Design review of an antibody Fv against a betaproteobacterial aminopeptidase

The target is an aminopeptidase from unclassified Betaproteobacteria, possibly a single domain of it.

Target sequence: MLRVDDYPVLRSLLWTGRRREFLPAEEAFKAYERHWRFVSPAQLRSDELALVERLKRRFGKGLLNA

Starting heavy and light variable domains, each numbered sequentially: VH: QVQLQESGPGLVKPSETLSLTCTVSGGSISSDYYLWGWIRQPPGKGLEWIGSINSEGNTYYNPSLKSRVTISVDTSKNQFSLKMNSMTAADTAVYYCARIEGIHKTGGRYSLLFEFSYWGQGTLVTVSS VL: QSALTQPPSVSGAPGQRVAISCTGSSANGVQFLGFHWYQQLPRTAPKLLIYGNTDRASGVPDRFSGSQSGTSASLVITGLQPEDEADYFCQSLDVLLDALVFGTGTKVTVL

Predicted starting complex, target first:
Amino acid sequence: MLRVDDYPVLRSLLWTGRRREFLPAEEAFKAYERHWRFVSPAQLRSDELALVERLKRRFGKGLLNA
Amino acid sequence: QVQLQESGPGLVKPSETLSLTCTVSGGSISSDYYLWGWIRQPPGKGLEWIGSINSEGNTYYNPSLKSRVTISVDTSKNQFSLKMNSMTAADTAVYYCARIEGIHKTGGRYSLLFEFSYWGQGTLVTVSS
Amino acid sequence: QSALTQPPSVSGAPGQRVAISCTGSSANGVQFLGFHWYQQLPRTAPKLLIYGNTDRASGVPDRFSGSQSGTSASLVITGLQPEDEADYFCQSLDVLLDALVFGTGTKVTVL
């Protein structure tokens, strides 16, 4: 489970649906994957980038199919 | 085709509360694929997002206005509403309601992009003694 | 608090190309998730032209095109026509503010 408010990009992607304080890690991976083409990785905070790299290893075999 | 129409008073006294309603026709306000937003434009000036509401009733507000804004939804009437407290002359503007694309499918992918796809015609609200 | 800066005006003769910039901060941690463009004809509501940086809304002619680079975006109008004289606004989601933001607006004049 990930605390949504710790990760600004992830937080911004959850305006639809039910308000969530925590999100399962696989659901977060899918949200990042769907929107990665709109993200500027060079400007992503280092902690959020580290999260994305961790999610890629766990759910994407080191890849993010954006 | 979805259409949006603003309704409410065109004149508000200083310190009073603005109350506007947007009526949605040609589509359902209850869809999880959309948000519903309010935007304003002072005469001769640019656009300012006020806030949005989703189908679950969750609200998202411009940080500069958050303390005095409330947006609500009435699904039985297919309407959403804006209340803005403590109006001043600086709040004189055309107020628009709009549909916001929250989730949509293109080429087999879901994307949350938050563009304003359909706008009402706007209603001028003047704040004057 | 507009984070998106546009030139106040641009102009061109009929048939020419004009470009409108939409410049966001490039500071570390700043993110804008997709850029959208609106045309506002005099005394009318804005109308969506471009969404998701590059996609045209229904009915928008292909002489309107958009692009994005980092925290900045551009709208290009080729084959400029008299009916293109309007105000143009960019818009995005500002991730740090968790807020929707509009650019400062650009008046396009057809000479």

Nothing here has been measured: all structures and all effects on binding are computed predictions.

The first variant makes the replacement light Q31F in CDR-L1, where the glutamine rests against target S40 and hydrogen-bonds to its backbone. My guess, from the prediction, is that Q31F greatly weakens binding. The model finds no reliable bound arrangement. Phenylalanine is bulkier and cannot supply that hydrogen bond, either of which may be responsible. The starting sequence remains the working design.

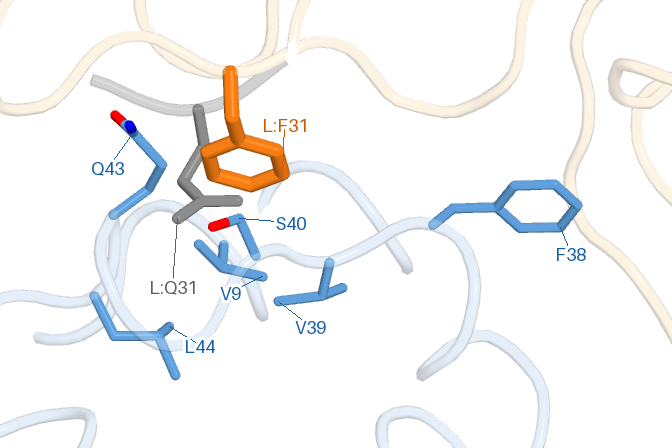
Light Q31F beside target V39, S40 and Q43, with the old side chain in gray, the new one in orange and target residues in blue. In every panel, a dashed line is a polar contact in that particular model; the text counts only contacts that most of the models share.

The next variant combines light A27T, N53L and L100W. The backbone of A27 bonds to target Q43, N53 grazes target F38, and L100 lies against target W15. With this triple mutant, predicted binding is sharply diminished, and the placement of the Fv becomes uncertain. A tryptophan at light 100 could crowd target W15, but its effect cannot be separated from the other replacements.

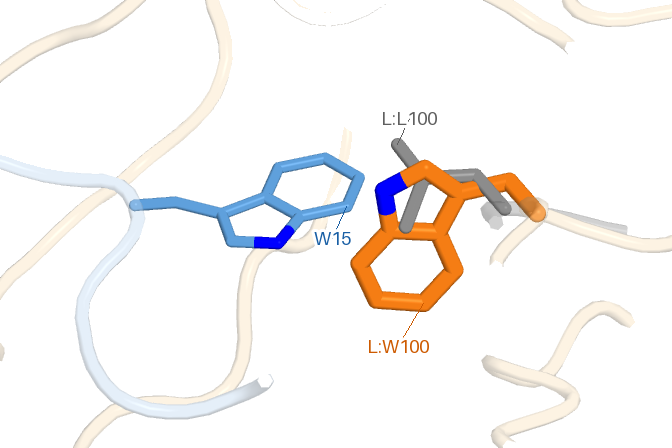
Light L100W near target W15, overlaid on the working design's pose.

Heavy Y60L replaces a CDR-H2 tyrosine that leans on target W15 and hydrogen-bonds to its backbone. As a result of Y60L, predicted affinity decreases steeply. No dependable complex emerges. Leucine is hydrophobic but has neither the ring nor the hydroxyl, which suggests that hydrophobicity alone is not enough here.

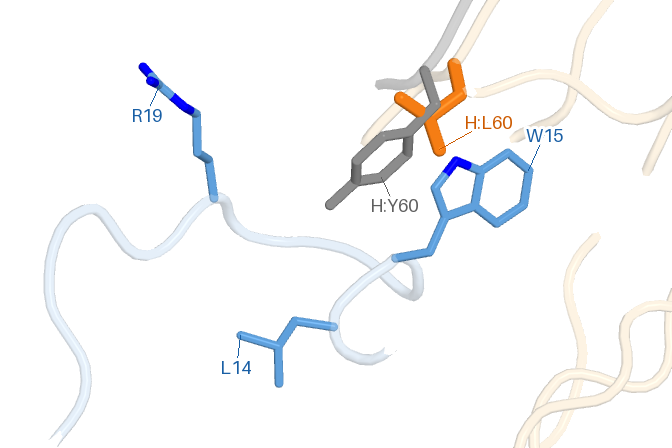
Heavy Y60L with target L14, W15 and R19.

Heavy L35T changes another neighbour of target W15, a leucine in CDR-H1. I expect from the model that L35T weakens binding. The threonine only skims target W15 and T16. Further away, light A27 and D98 lose their hydrogen bonds to target Q43 and S12 respectively, and light L33 leaves target V39. The shorter, more polar side chain probably supports the tryptophan less well and lets the target shift.

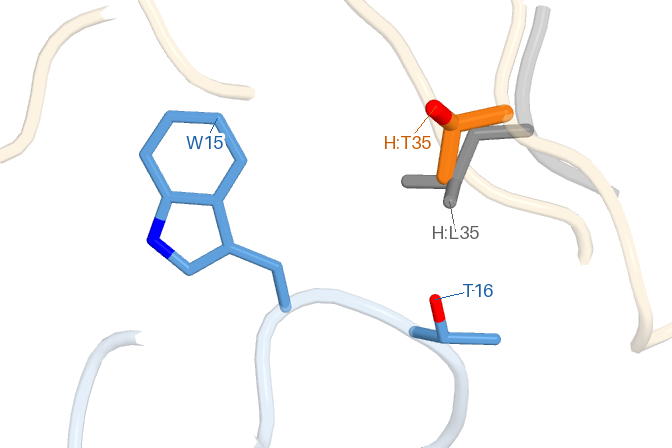
Heavy L35T next to target W15 and T16.

Heavy Y60D puts aspartate in place of the tyrosine that contacts target W15 and bonds to its backbone. In this mutant, modelled binding is greatly diminished. The prediction is too uncertain to assign new contacts. Aspartate is polar, but it is also short and charged, and like leucine it probably fails to replace the broad surface of the ring.

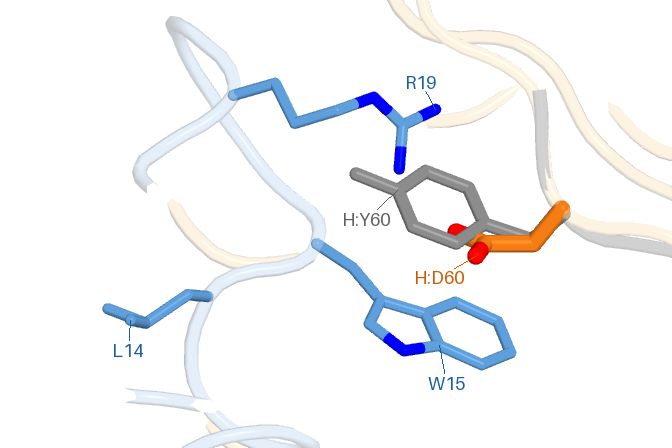
Heavy Y60D overlaid on the working design's pose, with target L14, W15 and R19.

Heavy T59I is tried together with light G52P and N53Y. Heavy T59 bonds through its backbone to target R19, while both CDR-L2 residues brush target F38. As a result of these replacements, computed affinity falls a long way. There is no trustworthy structure from which to read a cause. Proline may strain a turn that glycine accommodates, though it is not tested alone.

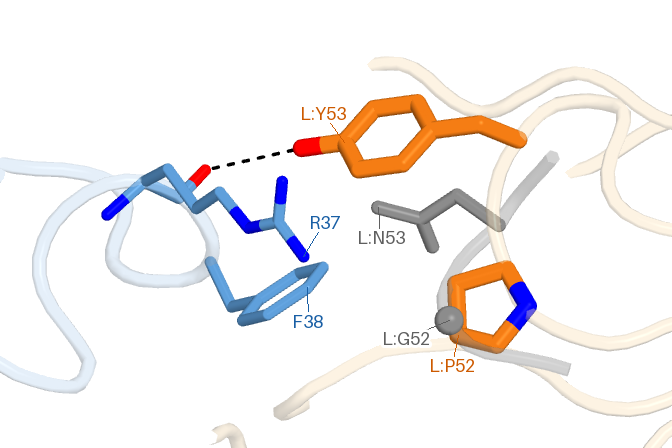
Light N53Y and G52P near target R37 and F38.

Heavy R109Q, L113F and F114M all lie in CDR-H3. R109 hydrogen-bonds to the backbone of target N65, L113 sits against target F38, and F114 against target W15. My reading of the prediction is that this set weakens binding. Heavy F113 and M114 keep the same partners, but Q109 gives up the bond and only grazes target R34, and light A27 loses its bond to target Q43. Either the missing hydrogen bonds or a poorer hydrophobic fit could explain the drop.

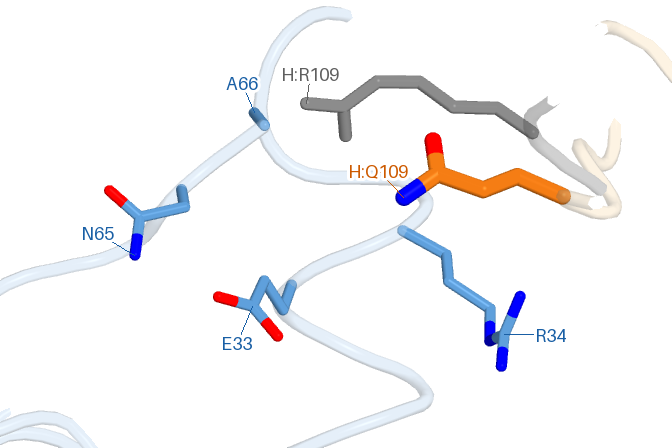
Heavy R109Q with target E33, R34, N65 and A66.

Another variant carries light G29H, G34F and N53D. G29 shares a backbone-to-backbone hydrogen bond with target Q43, and G34 and N53 sit at the edge of target F38. For this mutant, predicted target binding is much diminished, and the model cannot place the partners with confidence. Large side chains at two CDR-L1 glycines may crowd or reshape the loop, although the new charge could also contribute.

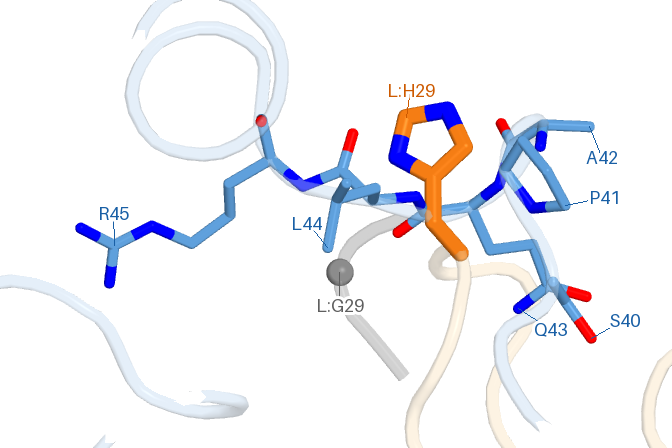
Light G29H overlaid on the working design's pose, beside target S40 through R45.

Light S26V alters a CDR-L1 serine in marginal contact with target Q43. After S26V, predicted affinity roughly holds. The valine is just as peripheral. Light L33 gains contact with target F38, while heavy T59 loses its bond to target R19, and these shifts may offset each other. The replacement is not carried forward.

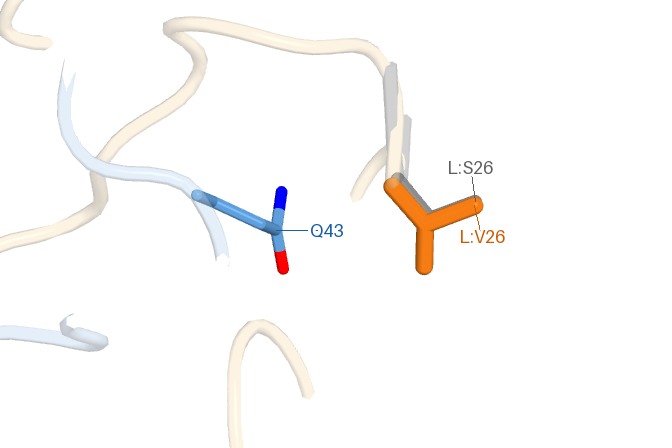
Light S26V beside target Q43.

Heavy L35F puts an aromatic ring where leucine meets target W15. My guess, following the model, is that L35F weakens binding severely. No well-defined complex is predicted. Taken with the threonine result, this suggests a closely fitted space that phenylalanine overfills.

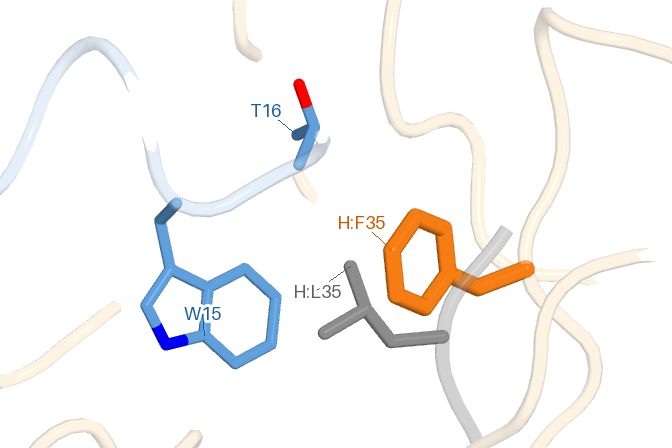
Heavy L35F with target W15 and T16.

Heavy L35E swaps that same leucine, against target W15, for an acid. With the glutamate mutant, computed binding is heavily diminished. The binding geometry is again unresolved. A likely reason is the cost of stripping water from a charged group to place it at a hydrophobic contact.

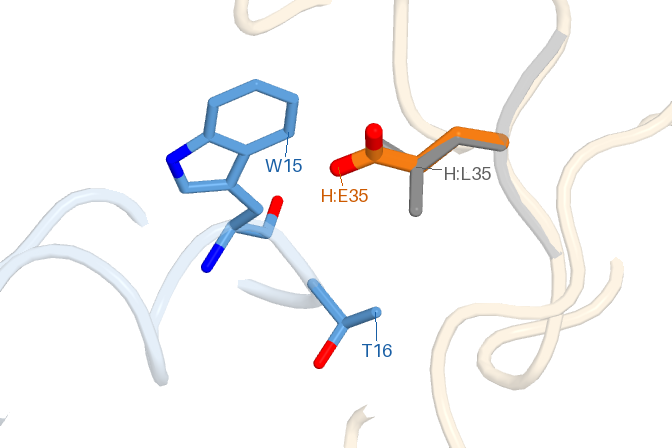
Heavy L35E overlaid on the working design's pose, near target W15 and T16.

Light G29L changes only the glycine whose backbone pairs with that of target Q43. As a result of G29L, predicted affinity decreases. The leucine hardly reaches Q43, and the backbone bond is gone. So are the bonds from light A27 to target Q43, light Q31 to target S40 and heavy T59 to target R19, although light V95 gains contact with target S12. Glycine probably permits a loop shape that larger residues disturb, which would also fit the variant containing G29H. The working design is still the starting sequence.

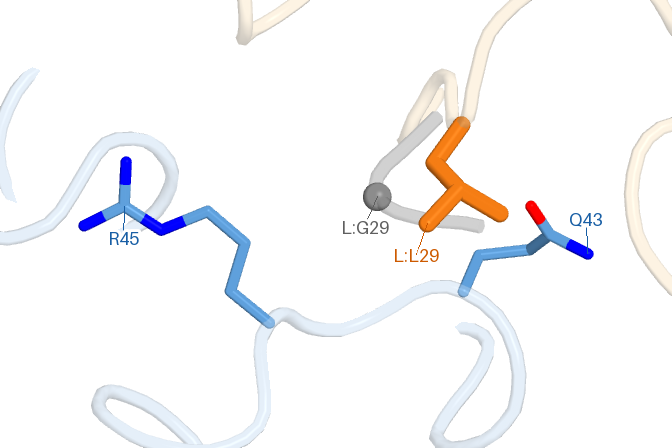
Light G29L near target Q43 and R45.

Heavy D32E, Y110K and S111T change residues that are only loosely engaged. D32 in CDR-H1 brushes target T16. In CDR-H3, Y110 and S111 skim target R34 and H35, and S111 also approaches target R37 and F38. I expect from the prediction that this set strengthens binding, and it becomes the working design.

Heavy K110 now makes a backbone hydrogen bond to target R34, heavy T111 settles against target H35, and heavy E32 has no lasting contact. Light V30 gains packing against target Q43, and light F32 against target V9 and L13, while light A27 loses its bond to target Q43 and light Q31 lets go of target S40. Threonine's extra methyl group and a better-seated CDR-H3 backbone are plausible causes, but no single replacement can be credited.

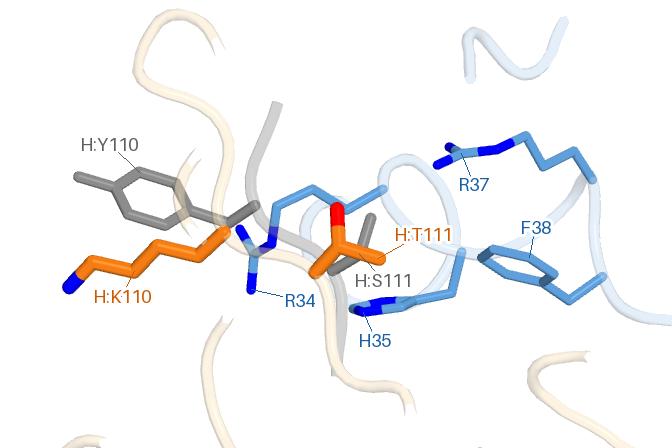
Heavy S111T and Y110K with target R34, H35, R37 and F38.

Heavy E56Y replaces a CDR-H2 glutamate that lies against target G17 and R18 in the working design. In the E56Y mutant, predicted binding is enhanced, and the replacement is kept. Tyrosine touches the same residues, so the contacts alone do not explain the gain. Its flat ring may cover the exposed glycine backbone and the neighbouring arginine better than glutamate does.

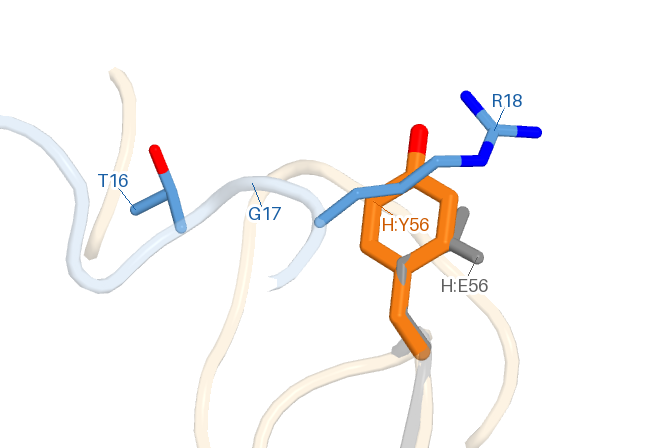
Heavy E56Y beside target T16, G17 and R18.

Heavy N58V comes with light V95Q and D98N in CDR-L3. Heavy N58 bonds to the backbone of target G17 and touches target R19. Light V95 contacts target P8 and V9, with a backbone bond to target R11. Light D98 forms a salt bridge with that arginine and a hydrogen bond with target W15. As a result of these replacements, modelled affinity increases, and all three enter the working design.

Heavy V58 lies against target R18 and R19. Light Q95 keeps the backbone bond, contacts target V9 and S12, and adds a hydrogen bond to S12. Light N98 gives up the salt bridge but rests on target R11 and W15, still bonding to the latter. Elsewhere, light A27 and G29 regain their bonds to target Q43 and heavy F114 reaches target T16, while heavy Y60 loses its bond to target W15 and light F32 leaves target V9 and L13. The new packing and hydrogen bonds seem to outweigh the losses, though each replacement's share is unknown.

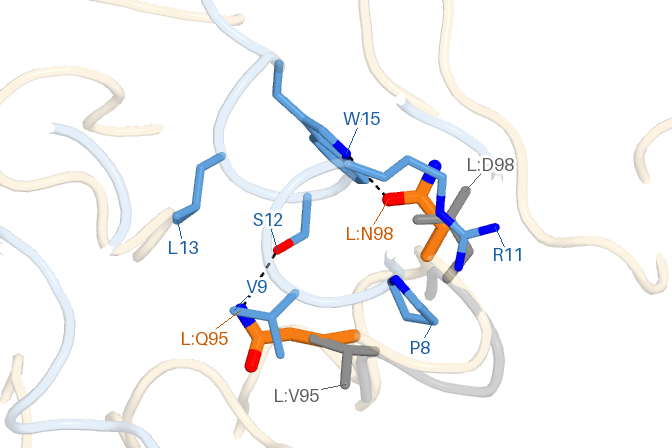
Light V95Q and D98N with target P8, V9, R11, S12 and W15.

Heavy L35V and Y60N are combined with light N53L. Both heavy residues press against target W15, and light N53 grazes target F38. My guess, based on the model, is that this combination weakens binding, so the working design stays as it is. Heavy V35 contacts target T16 instead of W15, heavy N60 still touches W15, and light L53 now rests on F38. Heavy R109 regains its bond to target N65, and heavy L112 meets target T16. Smaller side chains around the tryptophan may cost more than these additions return, in line with the single replacements at heavy 35 and 60.

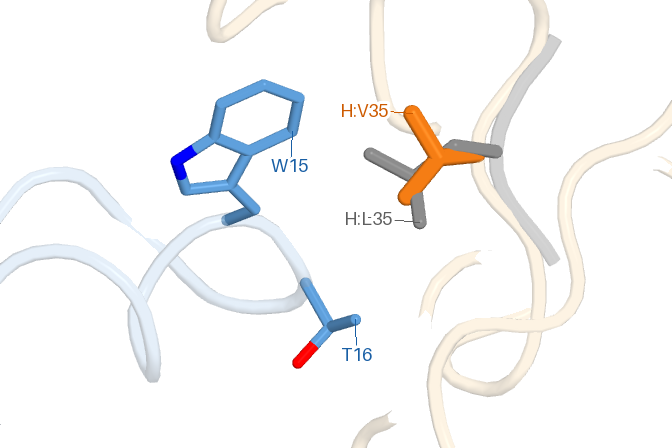
Heavy L35V next to target W15 and T16.

The best design overall carries heavy D32E, E56Y, N58V, Y110K and S111T with light V95Q and D98N. It is predicted to bind far better than the starting Fv, and its interface is modelled with confidence.

Final sequence: VH: QVQLQESGPGLVKPSETLSLTCTVSGGSISSEYYLWGWIRQPPGKGLEWIGSINSYGVTYYNPSLKSRVTISVDTSKNQFSLKMNSMTAADTAVYYCARIEGIHKTGGRKTLLFEFSYWGQGTLVTVSS VL: QSALTQPPSVSGAPGQRVAISCTGSSANGVQFLGFHWYQQLPRTAPKLLIYGNTDRASGVPDRFSGSQSGTSASLVITGLQPEDEADYFCQSLDQLLNALVFGTGTKVTVL

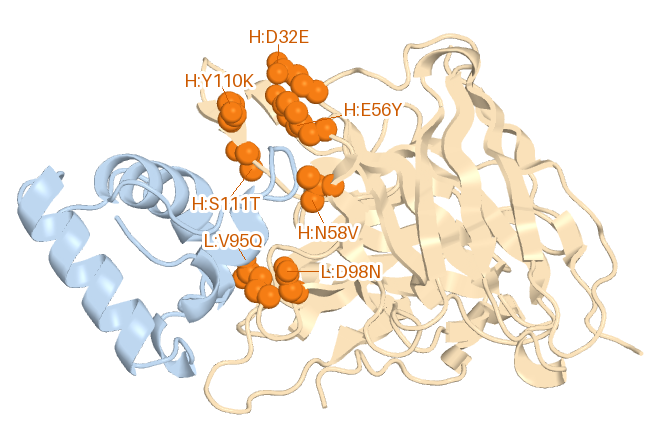
The whole final complex, with the target in pale blue, the binder in pale orange and the side chains that differ from the start as orange spheres.

The predictions favor, above all, a snug and largely hydrophobic enclosure for target W15, formed by heavy L35, W49, Y60 and F114 and light L93 and L100, with hydrogen bonds from heavy N54 and light N98. Leucine is preferred at heavy 35 over the smaller, aromatic and charged alternatives tried. Tyrosine is preferred at heavy 60, probably for its ring, since the final design does without its hydrogen bond. CDR-L1 holds target S40 and Q43, and does best with glycine at light 29 and glutamine at light 31.

The predicted gains come from around this core. An aromatic residue at heavy 56, over target G17 and R18, is the only one shown by a single replacement. Lysine and threonine at heavy 110 and 111 are favored as part of a group, and in the final design they join heavy L112 and L113 along target R34, H35 and F38. Valine at heavy 58 and neutral amides at light 95 and 98 are likewise favored together, so the salt bridge to target R11 appears dispensable. The predictions argue against resizing or charging heavy 35 and 60, and against adding bulk at light 29 or 31. Light S26V offers no clear benefit, and light 53 remains an open question because it is only ever changed alongside other positions.